Interviewer: The target is an Arc-like DNA binding domain-containing protein from Chloroflexota, possibly just one domain: MALQTVTLRLPDLIYRQIERSARRMRRSVEDELVVVVSSALPTLEDLPADIVDDLAQLAYLTDAELWQAARSALSRRDSERMQALLLKRQCEELSTAEEREAKRLAYRSDRTMLVRAQAAVLLKDRGHDISSLRPTLAAA

The starting binder is a nanobody, numbered sequentially along its chain: QVQLQESGGGLVQAGGSLRLSCAASGSISNSDHVGWYRQAPGKQREFVAISWFRISDYAGSVKGRFTISRDNAKNTVYLQMNSLEPEDTAVYYCNVEDESGDYWGQGTQVTVSA

A model of the two together, with the target as the first chain:
Amino acid sequence: MALQTVTLRLPDLIYRQIERSARRMRRSVEDELVVVVSSALPTLEDLPADIVDDLAQLAYLTDAELWQAARSALSRRDSERMQALLLKRQCEELSTAEEREAKRLAYRSDRTMLVRAQAAVLLKDRGHDISSLRPTLAAA
Amino acid sequence: QVQLQESGGGLVQAGGSLRLSCAASGSISNSDHVGWYRQAPGKQREFVAISWFRISDYAGSVKGRFTISRDNAKNTVYLQMNSLEPEDTAVYYCNVEDESGDYWGQGTQVTVSA
């Protein structure tokens, strides 16, 4: 098994979000970064502190709830609307309101991927076999 | 088919508070996306709040003032609205999306007087 070493320069806001999450999850910043990167690449965006706090709340879910979270997806309405906006952008300019909507939907998609990833990590930490989970985080 | 019914709307003075409730005819689970939207006269319906798996997201105009919550045992979604402003005047719609569909309530009127 080969490990690769990478040196990163993170925006201060992103670093602080990861540091806060690492503290809540009682692991190093480096370990938390690996978790976030493994589950959310390449969709890391500025994460407000409240998103980090919300993800930490997943630790209080039961195993059954974590399995639901690990398999969760962007809502059907949001997914269809996001696809429609992306297709429109390929052919037309989006309005200012549509651009804001697309950014909000992308943000929501990123949060959904973070929820799946964090739930999977928690299940693995609790001793579950997570091999049945599909790598849906790569399909964003 | 899930039916949703909002309640708790009304007339309130600016700076006041209201708590909206949305009763669902079927089960609500943590995986369901529950939310609130609003529509002022002559405007398009706009996002207010959404929640799933204890995660919340809010429109910028209401963040810090509004709180979405749910009680899955009672199949009810709530919106606590504090520090209300006249610009919050609208019909508020409850929304639930589960694996089988996307469901909307009929709306409840909120009017905030200066």

How does it sit?

Designer: Its CDR2 lies against a mostly helical surface that includes target Asp54, Gln68, Arg108 and Arg111. CDR3 and framework Tyr37 gather around target Arg77, while CDR1 reaches target Glu65 and Ser75. All structures and outcomes here are computed, so effects on binding are informed guesses rather than measurements.

Interviewer: Binder Ile55 packs against target Asp54, Arg111 and Val115. Is Ile55Arg bad news for binding?

Designer: Yes, very bad news in the prediction. No reliable pose emerges. A long, positive side chain probably fits poorly beside target Arg111 and Val115.

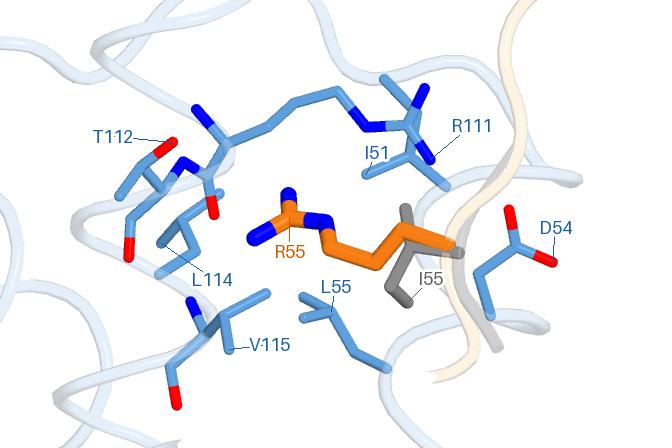
Ile55Arg laid onto the earlier pose near target Asp54, Arg111 and Val115, with the old side chain gray, the new one orange and target residues blue. Each close-up shows one of several predicted models, with close polar atoms joined by dashes; the text counts only contacts that most of the models share.

Interviewer: Binder Asn95 hydrogen-bonds to target Arg77. Binder Glu97 salt-bridges that arginine and hydrogen-bonds to target Ser75 and the nearby backbone. Is binding better after Asn95Phe with Glu97Ser, or not?

Designer: It's predicted to be far worse, with no convincing placement. Removing two polar partners of Arg77 may explain that, though their effects can't be separated.

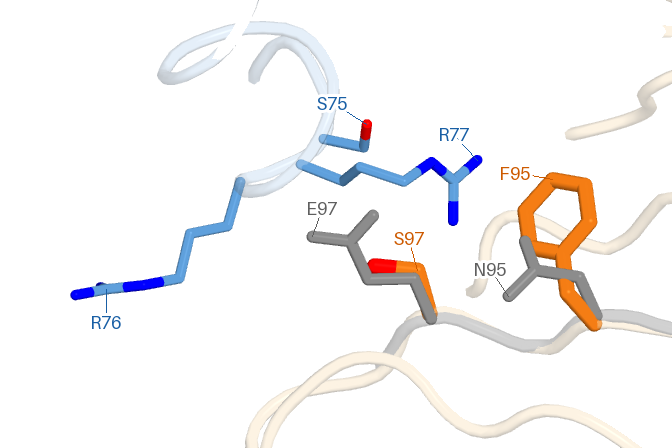
Asn95Phe and Glu97Ser laid onto the earlier pose beside target Ser75, Arg76 and Arg77.

Interviewer: Binder Arg54 only grazes target Asp54, Tyr60 and Leu61. Is binding worse or better with Arg54Phe?

Designer: Better, as modelled, so it carries forward. The ring packs against target Asp54, Gln57, Leu58 and Leu61, and the leucines plausibly prefer it to a charge. Elsewhere, CDR3 gains contacts with target Arg76, while hydrogen bonds to target Glu65 and Ser75 disappear.

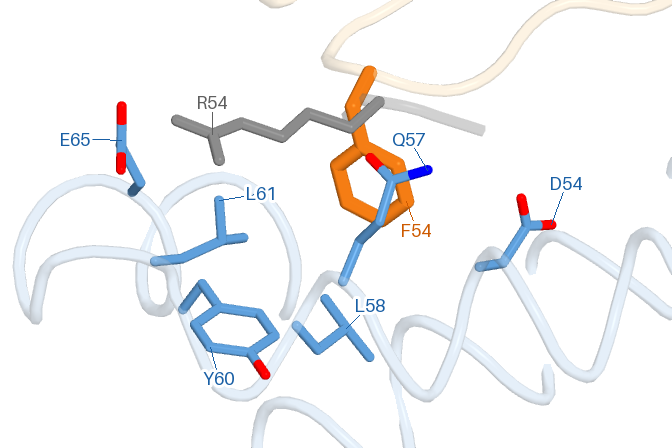
Arg54Phe among target Asp54, Gln57, Leu58 and Leu61.

Interviewer: Binder Phe54 now occupies that patch, and binder Asp57 salt-bridges target Arg108. Does Phe54Arg with Asp57Ile retain, exceed or fall short of the best design so far?

Designer: Its predicted binding falls far short, and the pose is uncertain. The starting design has a pose with Arg54, so losing the acid at 57 probably contributes.

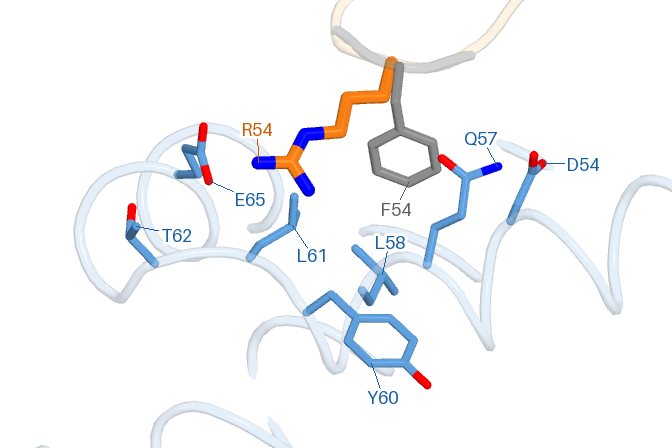
Phe54Arg laid onto the earlier pose near target Gln57, Leu58 and Leu61.

Interviewer: Binder Glu97 salt-bridges target Arg76 and Arg77, and binder Gly101 just brushes Arg76. Is the interaction likely to be reinforced by Glu97Asp with Gly101Ala?

Designer: No, it's predicted to weaken. Asp97 hardly reaches target residues 75 to 77, and Ala101 stays marginal. The shorter acid may lack the reach, but this trial doesn't isolate it.

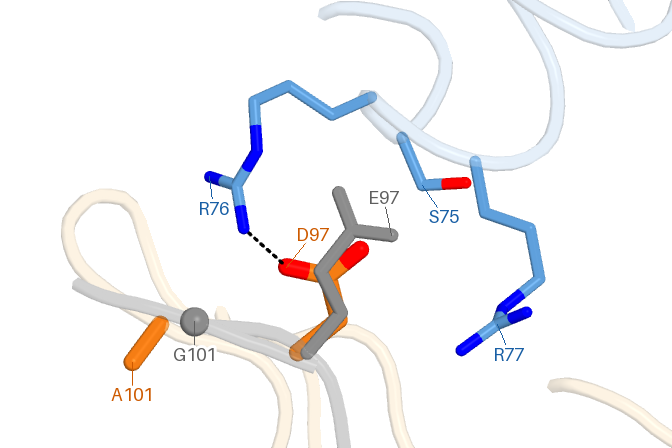
Glu97Asp and Gly101Ala beside target Ser75, Arg76 and Arg77.

Interviewer: Binder Ser31, in CDR1, has no consistent target contact. Is Ser31Pro bad news?

Designer: No, it's good news for predicted binding, and joins Phe54 in the best design so far. Proline packs against target Gln68, and its ring may also steady the loop.

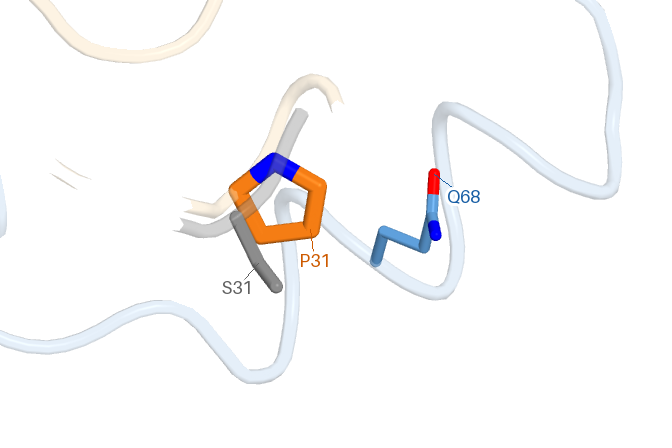
Ser31Pro beside target Gln68.

Interviewer: Binder Ile55 currently rests against target Asp54. Is binding better after Ile55Val, or not?

Designer: It's worse in the prediction. Valine still touches Asp54, so the contacts don't explain the drop. Perhaps one carbon fewer leaves a looser fit.

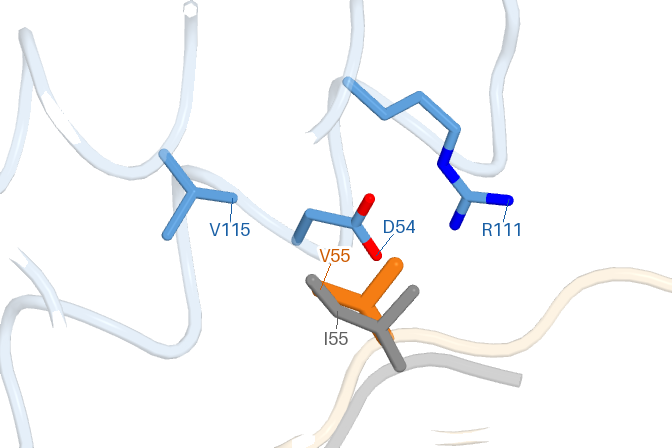
Ile55Val near target Asp54, Arg111 and Val115.

Interviewer: Binder Asp102, in CDR3, forms a salt bridge with target Arg77. Is binding worse or better with Asp102Pro?

Designer: Far worse, as computed, with no trustworthy pose. Proline removes the negative charge and constrains the backbone, and either could matter.

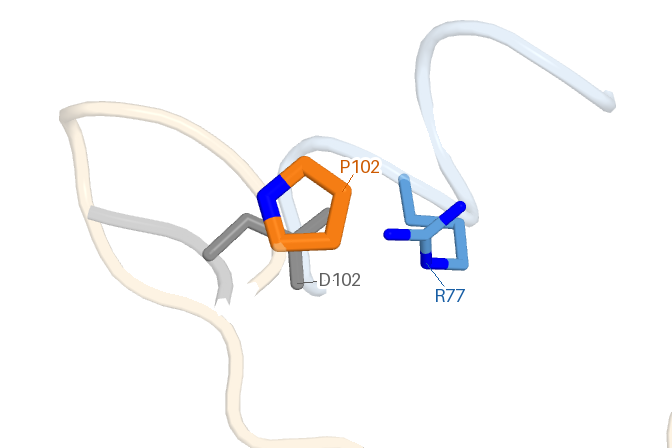
Asp102Pro laid onto the earlier pose beside target Arg77.

Interviewer: Starting again from that Asp102 salt bridge, does Asp102Glu retain, exceed or fall short of the best design so far?

Designer: It roughly retains the predicted binding, so Asp102 stays. Glutamate keeps the bridge and packs against target Arg77. Either acid's length seems to serve here.

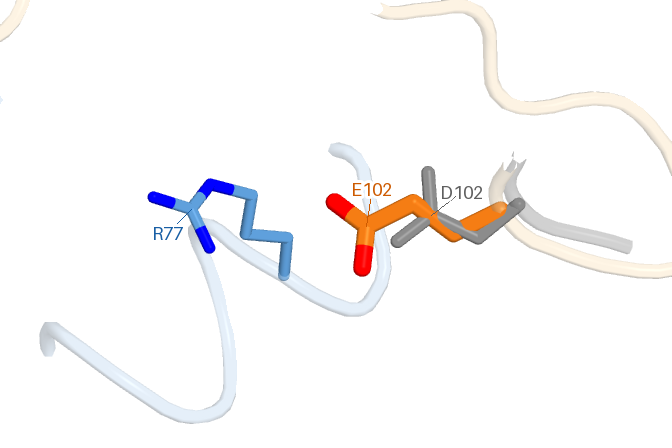
Asp102Glu beside target Arg77.

Interviewer: Back to binder Ile55, against target Asp54. Is the interaction likely to be reinforced by Ile55Trp?

Designer: No, it's predicted to be badly undermined. Yet tryptophan hydrogen-bonds to Asp54 and packs against it and target Arg111 and Val115, so the contacts alone don't show why. With arginine and valine also losing, the site seems to favor isoleucine's size and shape.

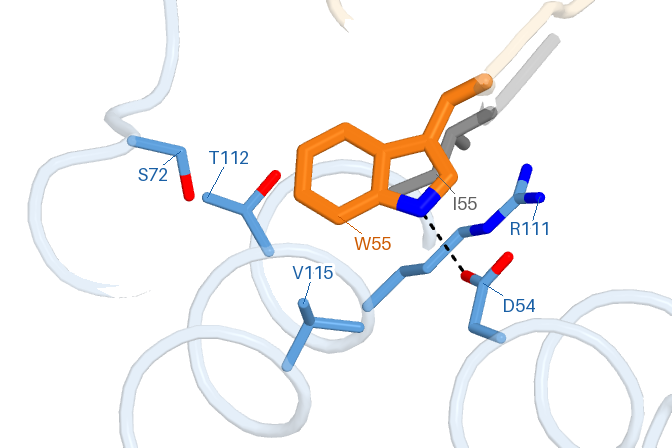
Ile55Trp among target Asp54, Arg111 and Val115.

Interviewer: Binder Ser56 hydrogen-bonds through its backbone to target Arg111. Is Ser56Thr bad news?

Designer: Neither good nor bad for predicted binding, so serine stays. Threonine keeps the bond, as you might expect when the backbone makes it.

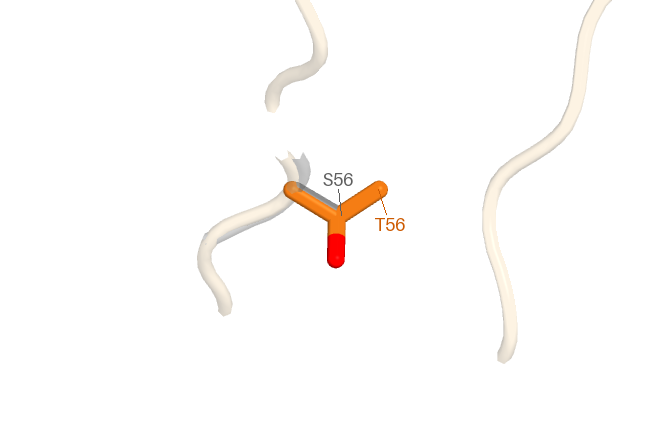
Ser56Thr, with no target residue close enough to be drawn.

Interviewer: Binder Trp52 lies against target Arg108. Is binding better after Trp52Gln, or not?

Designer: It's predicted to be about unchanged, and Trp52 remains. Glutamine only skims target Ser72 and Ala73, while binder His33 gains a hydrogen bond to the backbone of target Ser75. Either that compensates or the large ring contributes little.

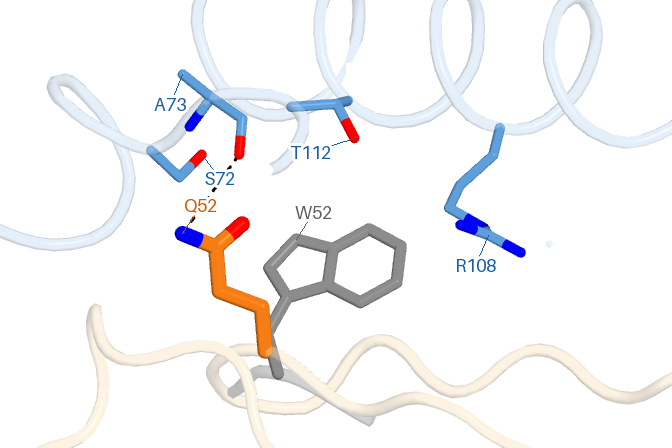
Trp52Gln near target Ser72, Ala73 and Arg108.

Interviewer: Binder Asn30 scarcely meets target Glu65. Binder Asp57 packs against target Arg104 and Arg108, salt-bridging the latter. Is binding worse or better with Asn30Trp plus Asp57Glu?

Designer: Better, as modelled, and both mutations carry forward. Trp30 spreads over target Leu61, Glu65 and Gln68, and Glu57 bridges both target Arg108 and Arg111. Broader packing and a longer reach are both plausible reasons, so neither gets sole credit.

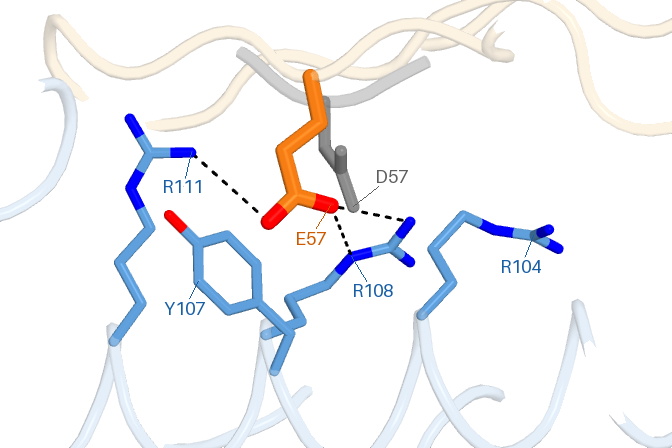
Asp57Glu near target Arg104, Tyr107, Arg108 and Arg111.

Interviewer: Binder Ile50, in CDR2, packs against target Arg108. Does Ile50Gln retain, exceed or fall short of the best design so far?

Designer: It falls far short in predicted binding, although glutamine hydrogen-bonds to Arg108. An arginine also has a hydrocarbon stem, and nonpolar packing there may be worth more than that bond.

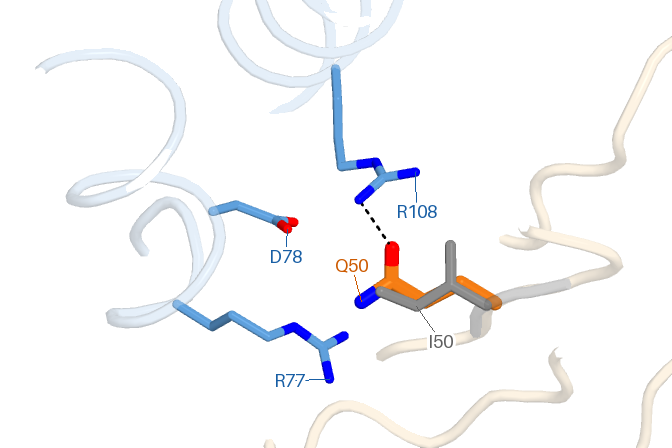
Ile50Gln near target Arg77, Asp78 and Arg108.

Interviewer: At that same contact with target Arg108, is the interaction likely to be reinforced by Ile50Val?

Designer: No, it's expected to weaken. Valine is nonpolar but almost loses touch with Arg108, suggesting that the position needs reach as well.

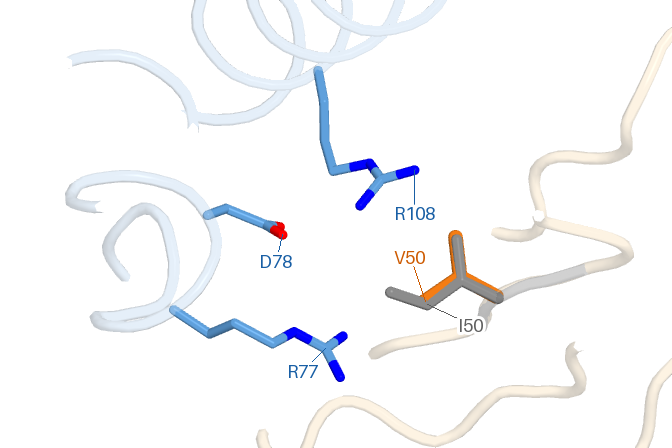
Ile50Val near target Arg77, Asp78 and Arg108.

Interviewer: Binder Glu97 now hydrogen-bonds to target Ser75 and the backbone of target Arg76 and Arg77, and packs against Arg77. Is Glu97Gln bad news?

Designer: Yes, predicted binding is far worse. Glutamine hydrogen-bonds to Ser75 and Arg77, but the backbone bonds vanish, and several CDR1 and CDR2 contacts shift. Since the length is similar, the negative charge probably matters beside these arginines.

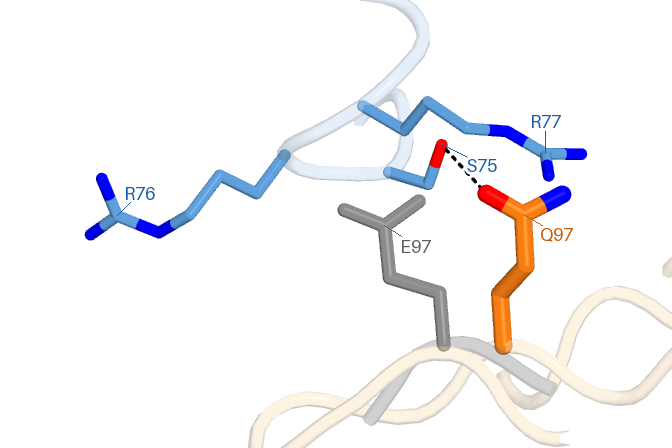
Glu97Gln beside target Ser75, Arg76 and Arg77.

Interviewer: Which design is best overall?

Designer: The one with Asn30Trp, Ser31Pro, Arg54Phe and Asp57Glu. Its predicted binding is far better than the start's, though confidence in the interface is only moderate. Its sequence is: QVQLQESGGGLVQAGGSLRLSCAASGSISWPDHVGWYRQAPGKQREFVAISWFFISEYAGSVKGRFTISRDNAKNTVYLQMNSLEPEDTAVYYCNVEDESGDYWGQGTQVTVSA

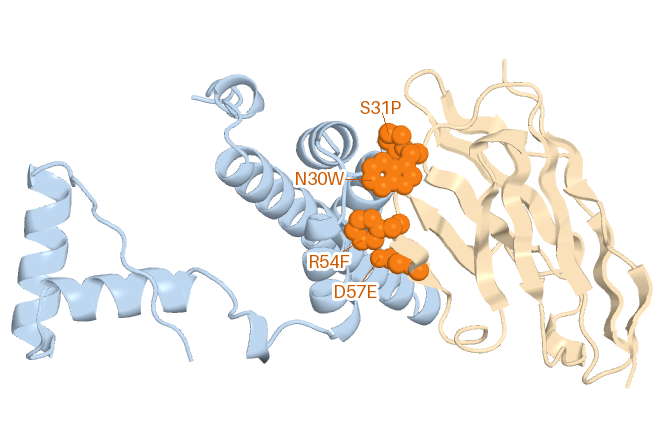
The whole final complex, with the target pale blue, the binder pale orange and side chains that differ from the start as orange spheres.

Interviewer: What does this target want from a binder?

Designer: The predictions favor acids facing its arginines: glutamate at binder 97 and either acid at 102 around target Arg77, and an acid at 57 by target Arg108 and Arg111. They favor Phe54 on target Leu58 and Leu61, Pro31 against target Gln68, and isoleucines at binder 50 and 55. Trp30 and Glu57 are supported only as a pair, while binder 52 and 56 tolerate the mutations tried.

They argue against removing those acids, putting arginine at binder 54 or 55, or trading either isoleucine for something smaller, bulkier or polar, even when the replacement adds a hydrogen bond.